The target is a helix-turn-helix domain-containing protein from Streptomycetaceae.

Target sequence: MSRAQLTGLAAPKHRKLATAQELADYCGVPLATVYQWSHRGGGPRMIKVGRHLRARWEDIERWLDEQAIDAA

Starting antibody Fv, numbered sequentially along each chain: VH: EVQLVQSGAEVKKPGESLKISCKGSGYSFRVYLIGWVRQMPGKGLEWMGIIIPYLDETRYSPSFQGQVTISADKSITTAYLQWSSLKASDTAMYYCARINPGIGSGAFDLWGQGTLVTVSS VL: DIVMTQTPLSSPVTLGQPASISCRSSQSLVYKDGKNVLSWLQQRPGQPPRLLIYEASNRFSGVPDRFSGSGAGTDFTLKISRVEAEDVGVYYCMQGKELPKTFGGGTKVEIK

In silico complex, binder last:
Amino acid sequence: MSRAQLTGLAAPKHRKLATAQELADYCGVPLATVYQWSHRGGGPRMIKVGRHLRARWEDIERWLDEQAIDAA
Amino acid sequence: EVQLVQSGAEVKKPGESLKISCKGSGYSFRVYLIGWVRQMPGKGLEWMGIIIPYLDETRYSPSFQGQVTISADKSITTAYLQWSSLKASDTAMYYCARINPGIGSGAFDLWGQGTLVTVSS
Amino acid sequence: DIVMTQTPLSSPVTLGQPASISCRSSQSLVYKDGKNVLSWLQQRPGQPPRLLIYEASNRFSGVPDRFSGSGAGTDFTLKISRVEAEDVGVYYCMQGKELPKTFGGGTKVEIK
């Protein structure tokens, strides 16, 4: 058995990076807003893969939690 | 299309329990908080508390702590306000409203239609 | 608790004339990001409140441009440049900077 099988490691939940459109849809904002975050700051931590804007789902979720807590 | 729809008006007697609902639709429920606001007949607005539905975290006004319970069921995009034992002084209009984290902390950008609760002998 | 004080309590206005509503807070509403966490709400008779202005001066979507907000820190103003019949109602300021969130006592705008 692999080391991962022996430790009971959960399947990776977010190995695929979110696209800019997926981020926009998930957050309920226009795609233009996501590009504005990349250009001017704000939004979750994002990375560029070539010319494509991406984000890890764990970073998106962390950012959403922070926004909600700050608004509370 | 984007809306908060509240449950209907209630007529109750003192000592009875009540749970009223606020269902959000047409927007990303994950992103927003739901607040509850009381308006006594002929009076102004009073902030009762808020819930972060995804985190199931609540914050109450000190005036309402222990008097009501705020909850949510994110699977049906619904928030609740409930009393275990109503008093005549609970007679009021109750609004739910959405807090948009992207529009200054605490701004209520969408309001439900209100639920009139009448508590009388 | 941040106390929000509105003046006047009532503002009877002739149709087509301006109205001005003051809101003062007991503490600065400037949040750590530099924004003033102050909003203005309108409640027409028999209706729920609706958002007019957020962050002191930003007009919310669908709000007519005759409504404007100004001010910073502890002193804020809502102006209606030319009052129309549908503007009758009660106007509230609200601070969202700290818990508990608090409202002003309201200002009734009515046609005289």
């Amino acid at each position: 058995m692999s080391r991962a099988q022996l430790t009971g490691l959960a399947a990776p939940k977010h190995r695929k990076l979110a696209t800019a459109q997926e981020l926009a849809d998930y957050c309920g904002v226009p795609l233009a807003t996501v590009y504005q975050w990349s250009h001017r700051g704000g939004g979750p931590r994002m990375i560029k893969v070539g010319r494509h804007l991406r984000a890890r789902w764990e970073d998106i979720e962390r950012w959403l939690d922070e926004q909600a807590i700050d608004a509370a | 299309e984007v809306q908060l729809v509240q449950s209907g008006a209630e007529v109750k007697k003192p000592g009875e329990s009540l749970k009223i609902s606020c269902k959000g639709s047409g927007y990303s429920f994950r992103v927003y908080l739901i607040g509850w606001v009381r308006q006594m007949p002929g009076k102004g607005l009073e902030w009762m508390g808020i819930i972060i539905p995804y985190l199931d975290e609540t914050r109450y006004s000190p005036s309402f702590q222990g008097q009501v319970t705020i909850s949510a069921d994110k699977s049906i995009t619904t928030a609740y306000l409930q009393w275990s034992s109503l008093k005549a002084s609970d007679t009021a209009m109750y609004y739910c409203a959405r807090i948009n984290p992207g529009i200054g902390s605490g701004a209520f950008d969408l309001w439900g239609q209100g639920t009139l609760v009448t508590v009388s002998s | 608790d941040i106390v929000m004080t509105q003046t006047p309590l009532s503002s009877p206005v002739t149709l087509g004339q301006p109205a001005s509503i003051s809101c003062r807070s007991s503490q600065s509403l400037v949040y750590k990001d530099g924004k003033n966490v102050l909003s203005w709400l309108q409640q027409r008779p028999g209706q729920p409140p609706r958002l007019l202005i957020y962050e002191a001066s930003n007009r919310f979507s669908g709000v007519p441009d005759r409504f404007s907000g100004s001010g910073a820190g502890t002193d804020f103003t809502l102006k209606i440049s030319r009052v129309e019949a549908e503007d009758v109602g009660v106007y509230y300021c609200m601070q969202g900077k700290e818990l508990p969130k608090t409202f002003g006592g309201g200002t009734k705008v009515e046609i005289k």

All structures and binding changes described here are computed predictions, not laboratory measurements.

## Heavy-chain L55K

Heavy-chain Leu55, in CDR-H2, rests against the target's helical residues Asp65 and Ile69. If you tried L55K, what would you anticipate for binding?

A predicted decline, so the starting design remains the parent. No reliable bound structure emerges, but lysine probably suits the nonpolar Ile69 less well than leucine does.

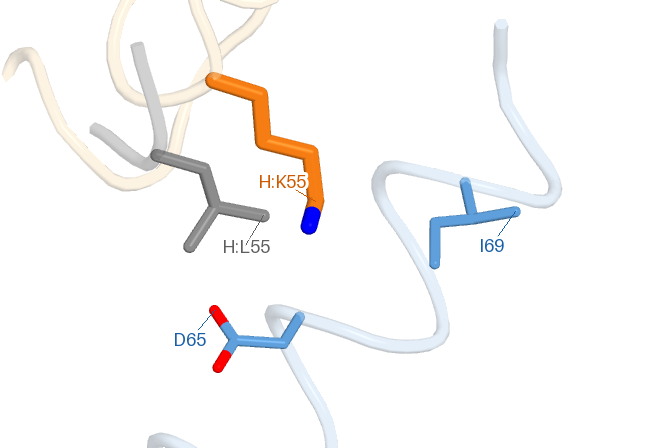
Heavy-chain L55K beside target Asp65 and Ile69, with the old side chain gray, the new one orange and target residues blue. Only one of the repeated predictions is pictured each time, with dashes for its possible hydrogen bonds; a bond that most other predictions lack is treated as absent in the text.

## Heavy-chain I52P

In the same loop, heavy-chain Ile52 touches target Ala68, Ile69 and Ala72. Is I52P good or bad for predicted binding?

Bad, and the modelled placement becomes uncertain. Proline may both shrink the hydrophobic contact and distort the loop.

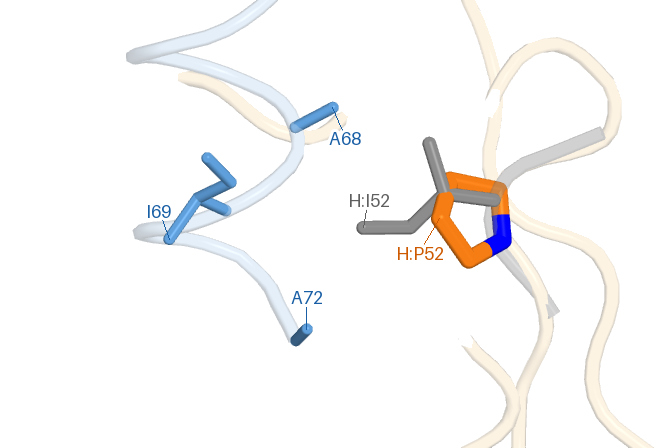
Heavy-chain I52P overlaid on the parent's pose, near target Ala68, Ile69 and Ala72.

## Heavy-chain S28E + light-chain K101F

Heavy-chain Ser28 (CDR-H1) and light-chain Lys101 (CDR-L3) hydrogen-bond to the target backbone at Tyr26 and Ala71, respectively. Would you say S28E + K101F is bad news for binding?

Yes, the prediction is worse, with no dependable pose. Neither new side chain normally donates a hydrogen bond, which could explain the loss, though their effects cannot be separated.

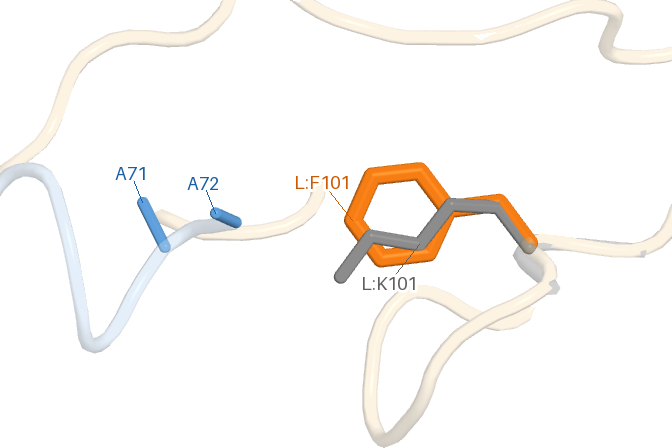
Light-chain K101F overlaid on the parent's pose, near target Ala71 and Ala72.

## Heavy-chain G106Y

Heavy-chain Gly106, in CDR-H3, has no consistent contact with the target. Does G106Y improve binding?

No, predicted binding worsens, and the arrangement of the complex is unclear. The loop may need glycine's flexibility here, or lack room for a ring.

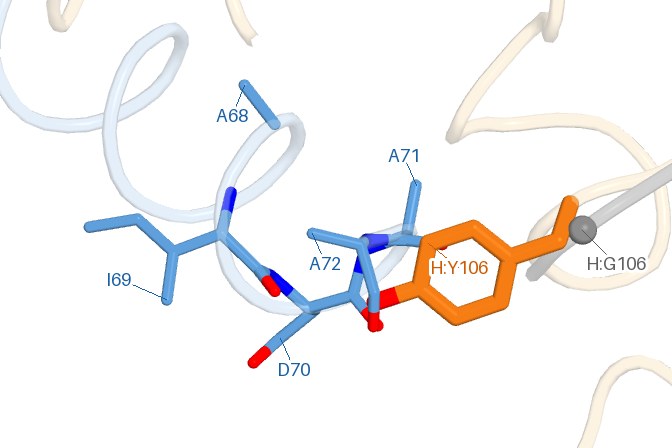
Heavy-chain G106Y overlaid on the parent's pose, beside target Ala68 through Ala72.

## Heavy-chain Y54K + light-chain K101V

Heavy-chain Tyr54, in CDR-H2, only grazes target Glu61 and Asp65, while light-chain Lys101 bonds to the backbone of target Ala71. What would you expect from Y54K + K101V?

A decline in computed binding, without a trustworthy structure. Lysine looks reasonable beside two acidic residues, but valine's side chain cannot make a hydrogen bond. Either replacement could be responsible.

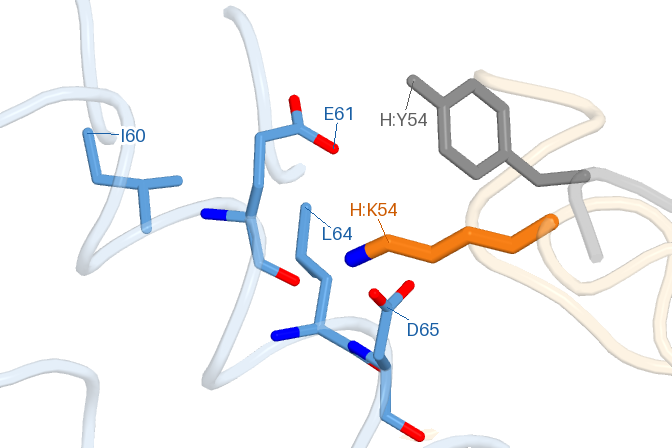
Heavy-chain Y54K overlaid on the parent's pose, near target Ile60, Glu61, Leu64 and Asp65.

## Heavy-chain S105W

Heavy-chain Ser105, in CDR-H3, lies against target Ala71. Good or bad for binding: S105W?

Bad, according to the prediction, which cannot place the antibody with confidence. Tryptophan is plausibly too large for a spot where serine already reaches the target.

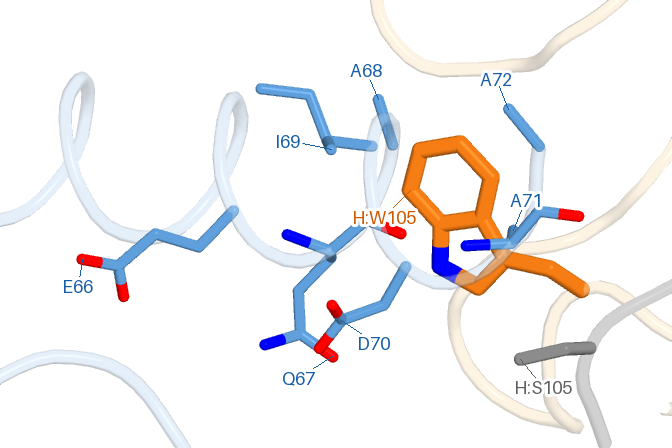
Heavy-chain S105W overlaid on the parent's pose, beside target Glu66 through Ala72.

## Light-chain K101Y

The parent still has light-chain Lys101 and its hydrogen bond to the backbone of target Ala71. Is K101Y, on its own, bad news for binding?

Yes, predicted binding falls, and no clear pose results. This isolated replacement suggests that lysine's flexible, positively charged side chain suits the end of the target chain. Its loss may also have hurt both earlier paired variants.

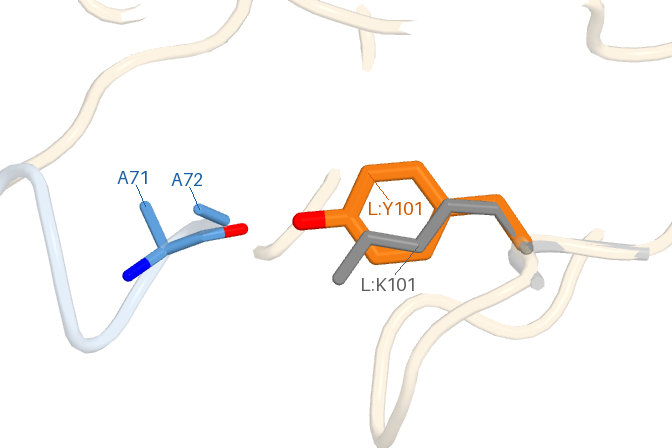
Light-chain K101Y overlaid on the parent's pose, near target Ala71 and Ala72.

## Heavy-chain G102F

Heavy-chain Gly102, in CDR-H3, makes no lasting contact with the target. Does G102F improve binding?

Yes, the prediction improves, and this variant becomes the parent. Phe102 nestles among target Cys27, Val29, Trp37, Trp63, Leu64 and Gln67, probably burying a largely hydrophobic patch that glycine leaves open. Elsewhere, heavy-chain Arg30 now touches target Tyr26, and light-chain Tyr31 gains a hydrogen bond to target Asp70.

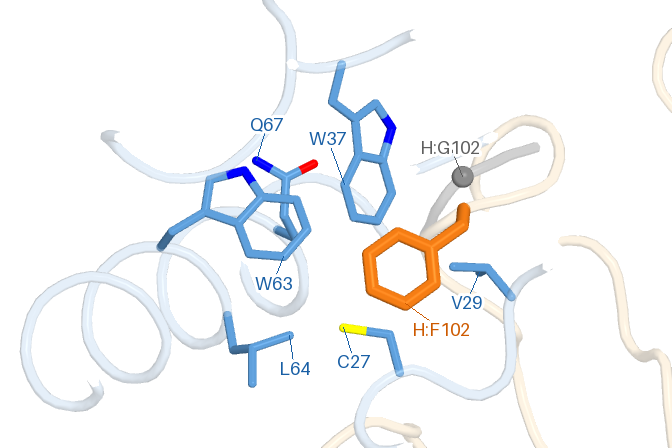
Heavy-chain G102F among target Cys27, Val29, Trp37, Trp63, Leu64 and Gln67.

## Heavy-chain L33Y

In the new parent, heavy-chain Leu33 of CDR-H1 meets target Ala68 and Ala72. What outcome would you anticipate for L33Y?

A large decline in predicted binding, with no convincing pose. These small alanines probably let the target approach too closely to accommodate tyrosine.

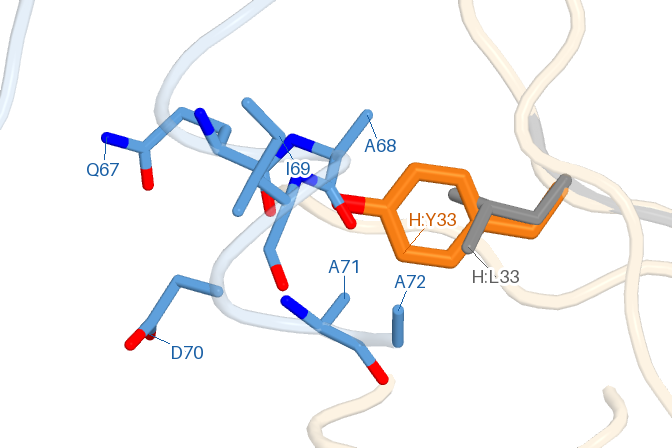
Heavy-chain L33Y overlaid on the parent's pose, beside target Gln67 through Ala72.

## Heavy-chain L33F + light-chain L99H

Light-chain Leu99, in CDR-L3, shares target Ala72 with heavy-chain Leu33, which also touches target Ala68. Is L33F + L99H good or bad for predicted binding?

Very bad, and the bound geometry is again uncertain. A second aromatic ring faring poorly at heavy-chain position 33 fits the idea of crowding, although the more polar histidine may contribute.

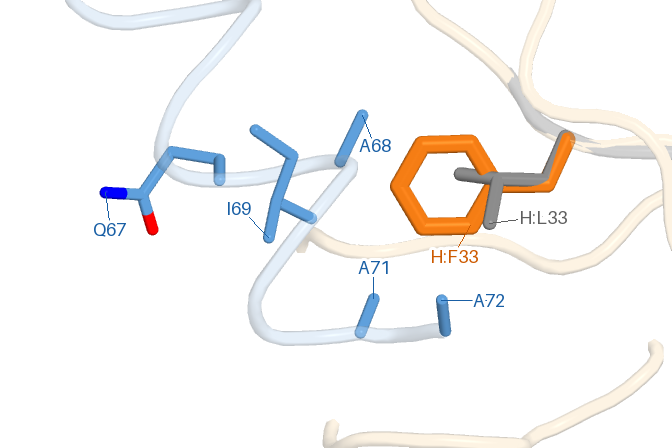
Heavy-chain L33F overlaid on the parent's pose, near target Ala68, Ala71 and Ala72.

## Heavy-chain R59P + light-chain Y31F

Heavy-chain Arg59 (CDR-H2) brushes target Ile69 and Ala72, while light-chain Tyr31 (CDR-L1) touches and hydrogen-bonds to target Asp70. Do you think R59P + Y31F is bad news for binding?

Yes, computed binding is far worse, with no reliable structure to inspect. Phenylalanine lacks tyrosine's hydrogen-bonding hydroxyl, and proline may disturb the heavy-chain backbone. One or both could matter.

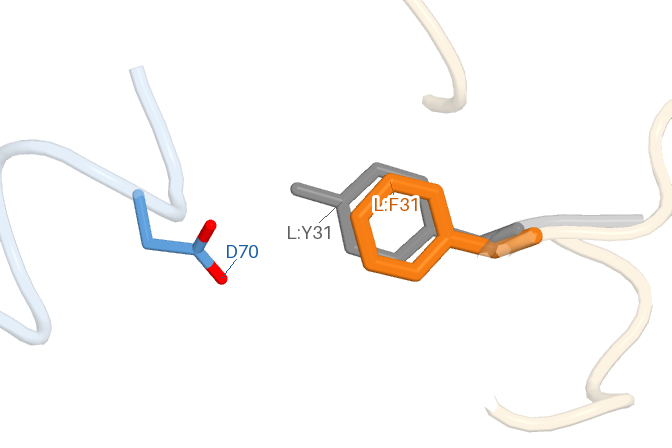
Light-chain Y31F overlaid on the parent's pose, near target Asp70.

## Heavy-chain Y54R

In this parent, heavy-chain Tyr54 has no persistent contact with the target. Does Y54R improve binding?

Yes, predicted binding improves greatly, and the variant becomes the parent. Arg54 forms salt bridges with target Glu61 and Asp65, hydrogen-bonds to the Glu61 backbone and lies along target Leu64 and Ala68. Its charged tip and long stem appear to match this partly acidic, partly nonpolar helix face.

Heavy-chain Tyr32 and Ile52 also gain contacts with target Cys27 and Ala72, respectively. Heavy-chain Arg30 gives up its bond to the Glu61 backbone and its contacts with target Tyr26 and Leu64.

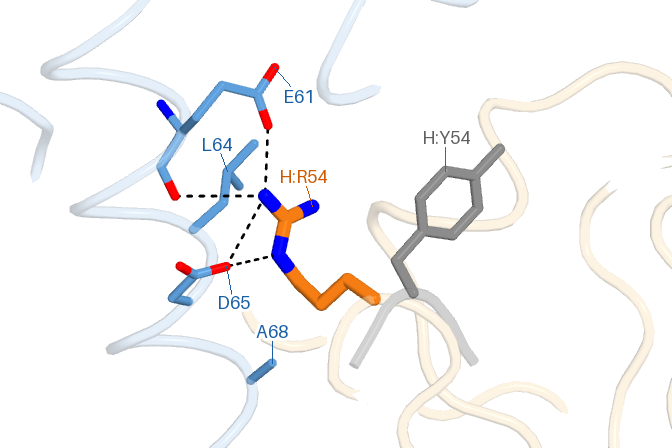
Heavy-chain Y54R beside target Glu61, Leu64, Asp65 and Ala68.

## Heavy-chain L55P

Next door, heavy-chain Leu55 still covers target Asp65 and Ile69. If you tried L55P, what would you expect?

A steep predicted decline. Pro55 makes no stable target contact, and light-chain Tyr31 loses its hydrogen bond to target Asp70. Together with L55K, this suggests that the position needs leucine's nonpolar reach.

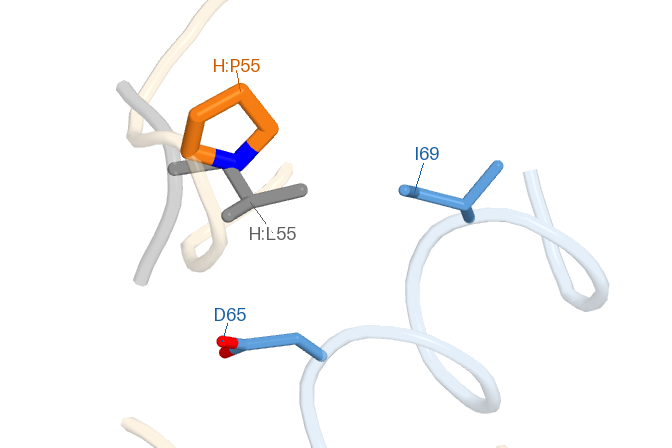
Heavy-chain L55P beside target Asp65 and Ile69.

## Heavy-chain S105T

Heavy-chain Ser105 now only skims target Asp70 and Ala71. Good or bad for binding: S105T?

Neither: the prediction is about the same, and the parent stays. Thr105 does not consistently reach the target, so this peripheral position seems to tolerate a small replacement better than a bulky one.

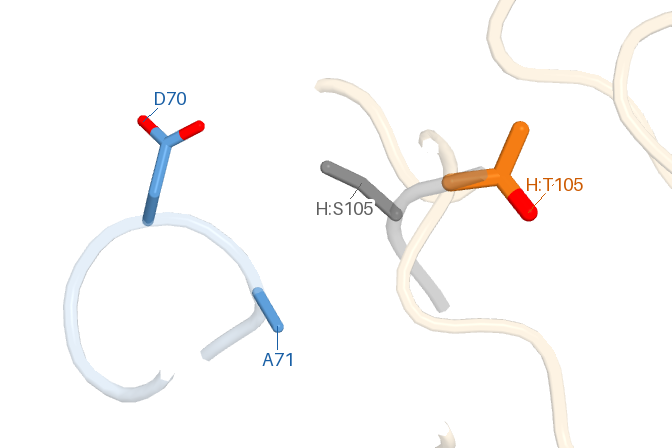
Heavy-chain S105T near target Asp70 and Ala71.

## Heavy-chain R54S + S105P

Heavy-chain Arg54 pairs with target Glu61 and Asp65, while heavy-chain Ser105 sits at the fringe by target Asp70 and Ala71. Is R54S + S105P bad news for binding?

No, it is predicted to be roughly neutral, and the parent is kept. Ser54 hydrogen-bonds to Asp65, and Pro105 touches Ala71. Heavy-chain Arg30 gains a salt bridge to Asp65, a bond to the Glu61 backbone and contact with target Leu64. Meanwhile, heavy-chain Tyr32 and Ile50 lose contacts, and light-chain Tyr31 loses its hydrogen bond.

Arg30 may be standing in for the missing arginine, though the proline could also offset a loss.

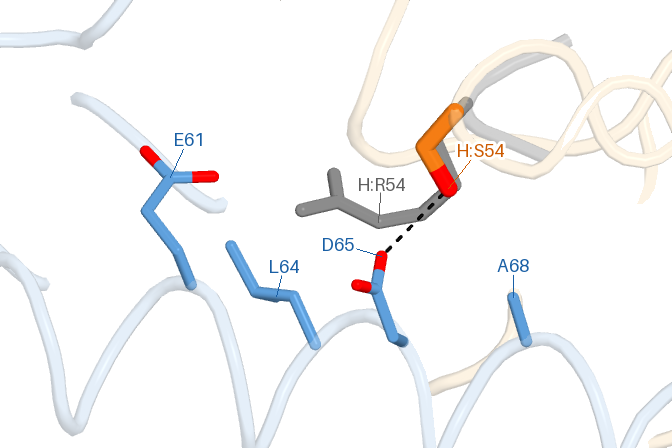
Heavy-chain R54S beside target Glu61, Leu64, Asp65 and Ala68.

## Heavy-chain S28N + I99V

Heavy-chain Ser28 touches target Tyr26 and bonds to its backbone, while heavy-chain Ile99, in CDR-H3, scarcely reaches target Ala71. Does S28N + I99V improve binding?

Yes, computed binding is better, and both replacements pass into the parent. Asn28 keeps the backbone bond, Val99 remains marginal, and heavy-chain Ile52 gains contact with target Ala68. These small shifts do not clearly explain the gain, and neither replacement can be credited alone.

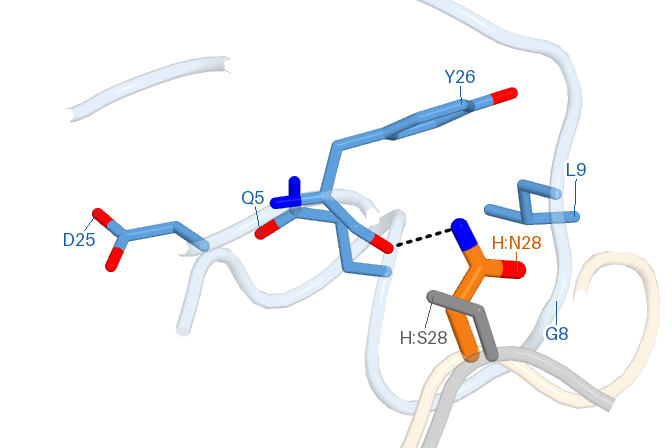
Heavy-chain S28N near target Gln5, Gly8, Leu9, Asp25 and Tyr26.

## Heavy-chain N28T + F102D

Heavy-chain Asn28 bonds to the backbone of target Tyr26, and heavy-chain Phe102 sits against target Cys27, Val29, Trp37, Trp63 and Leu64. What would you anticipate from N28T + F102D?

A large predicted decline, so the parent stands. Thr28 touches target Gly28 instead, and Asp102 has no steady partner. Heavy-chain Arg30 picks up the Tyr26 backbone bond, but heavy-chain Tyr32 and light-chain Tyr31 lose their hydrogen bonds to the target. Swapping a ring for a charge beside the hydrophobic patch is a likely cause, although this variant does not isolate it.

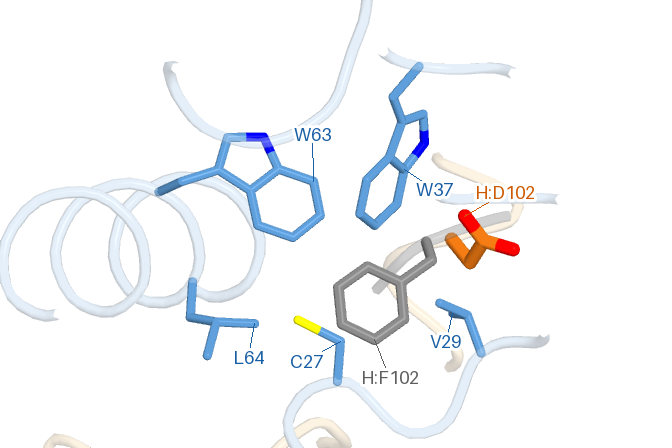
Heavy-chain F102D near target Cys27, Val29, Trp37, Trp63 and Leu64.

## What the target wants

The best design carries heavy-chain S28N + Y54R + I99V + G102F. It is predicted to bind far better than the start, with a confidently modelled interface.

Its sequence is: VH: EVQLVQSGAEVKKPGESLKISCKGSGYNFRVYLIGWVRQMPGKGLEWMGIIIPRLDETRYSPSFQGQVTISADKSITTAYLQWSSLKASDTAMYYCARVNPFIGSGAFDLWGQGTLVTVSS VL: DIVMTQTPLSSPVTLGQPASISCRSSQSLVYKDGKNVLSWLQQRPGQPPRLLIYEASNRFSGVPDRFSGSGAGTDFTLKISRVEAEDVGVYYCMQGKELPKTFGGGTKVEIK

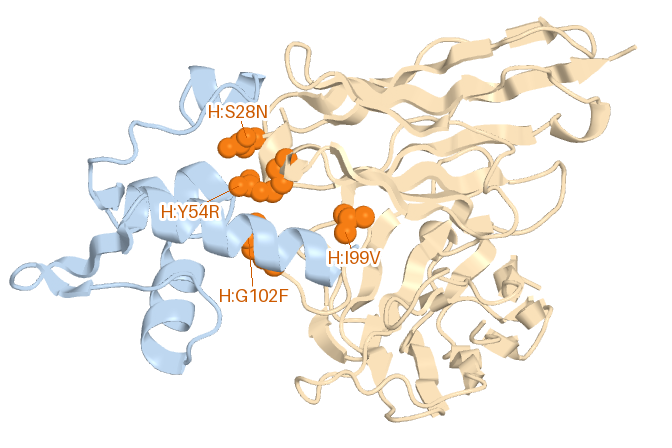
The whole final complex, with the target pale blue, the binder pale orange and side chains that differ from the start as orange spheres.

The predictions favor a large hydrophobic side chain, phenylalanine, at heavy-chain position 102, against the target patch around Trp37 and Trp63. They also favor an arginine facing target Glu61 and Asp65. Heavy-chain Arg54 supplies it, although heavy-chain Arg30 may be able to fill that role.

Along target Ala68, Ile69 and Ala72, they favor keeping the aliphatic heavy-chain Leu33, Ile52 and Leu55. Hydrogen-bonding and charged residues surround these contacts in the best design. Heavy-chain Asn28 and Tyr32 bond to the target backbone at Tyr26 and Cys27, light-chain Tyr31 and Lys32 engage target Asp70, and light-chain Lys101 now bonds to the backbone of target Ala72.

The predictions argue against aromatic bulk at heavy-chain positions 33, 105 and 106, proline at 52 or 55, and lysine at 55. They also disfavor giving up light-chain Lys101 and, on evidence from a paired variant, putting an acidic residue at heavy-chain position 102. Added bulk appears to pay where the target offers an uncovered hydrophobic patch, while its closely fitted, alanine-rich end seems to prefer modest side chains.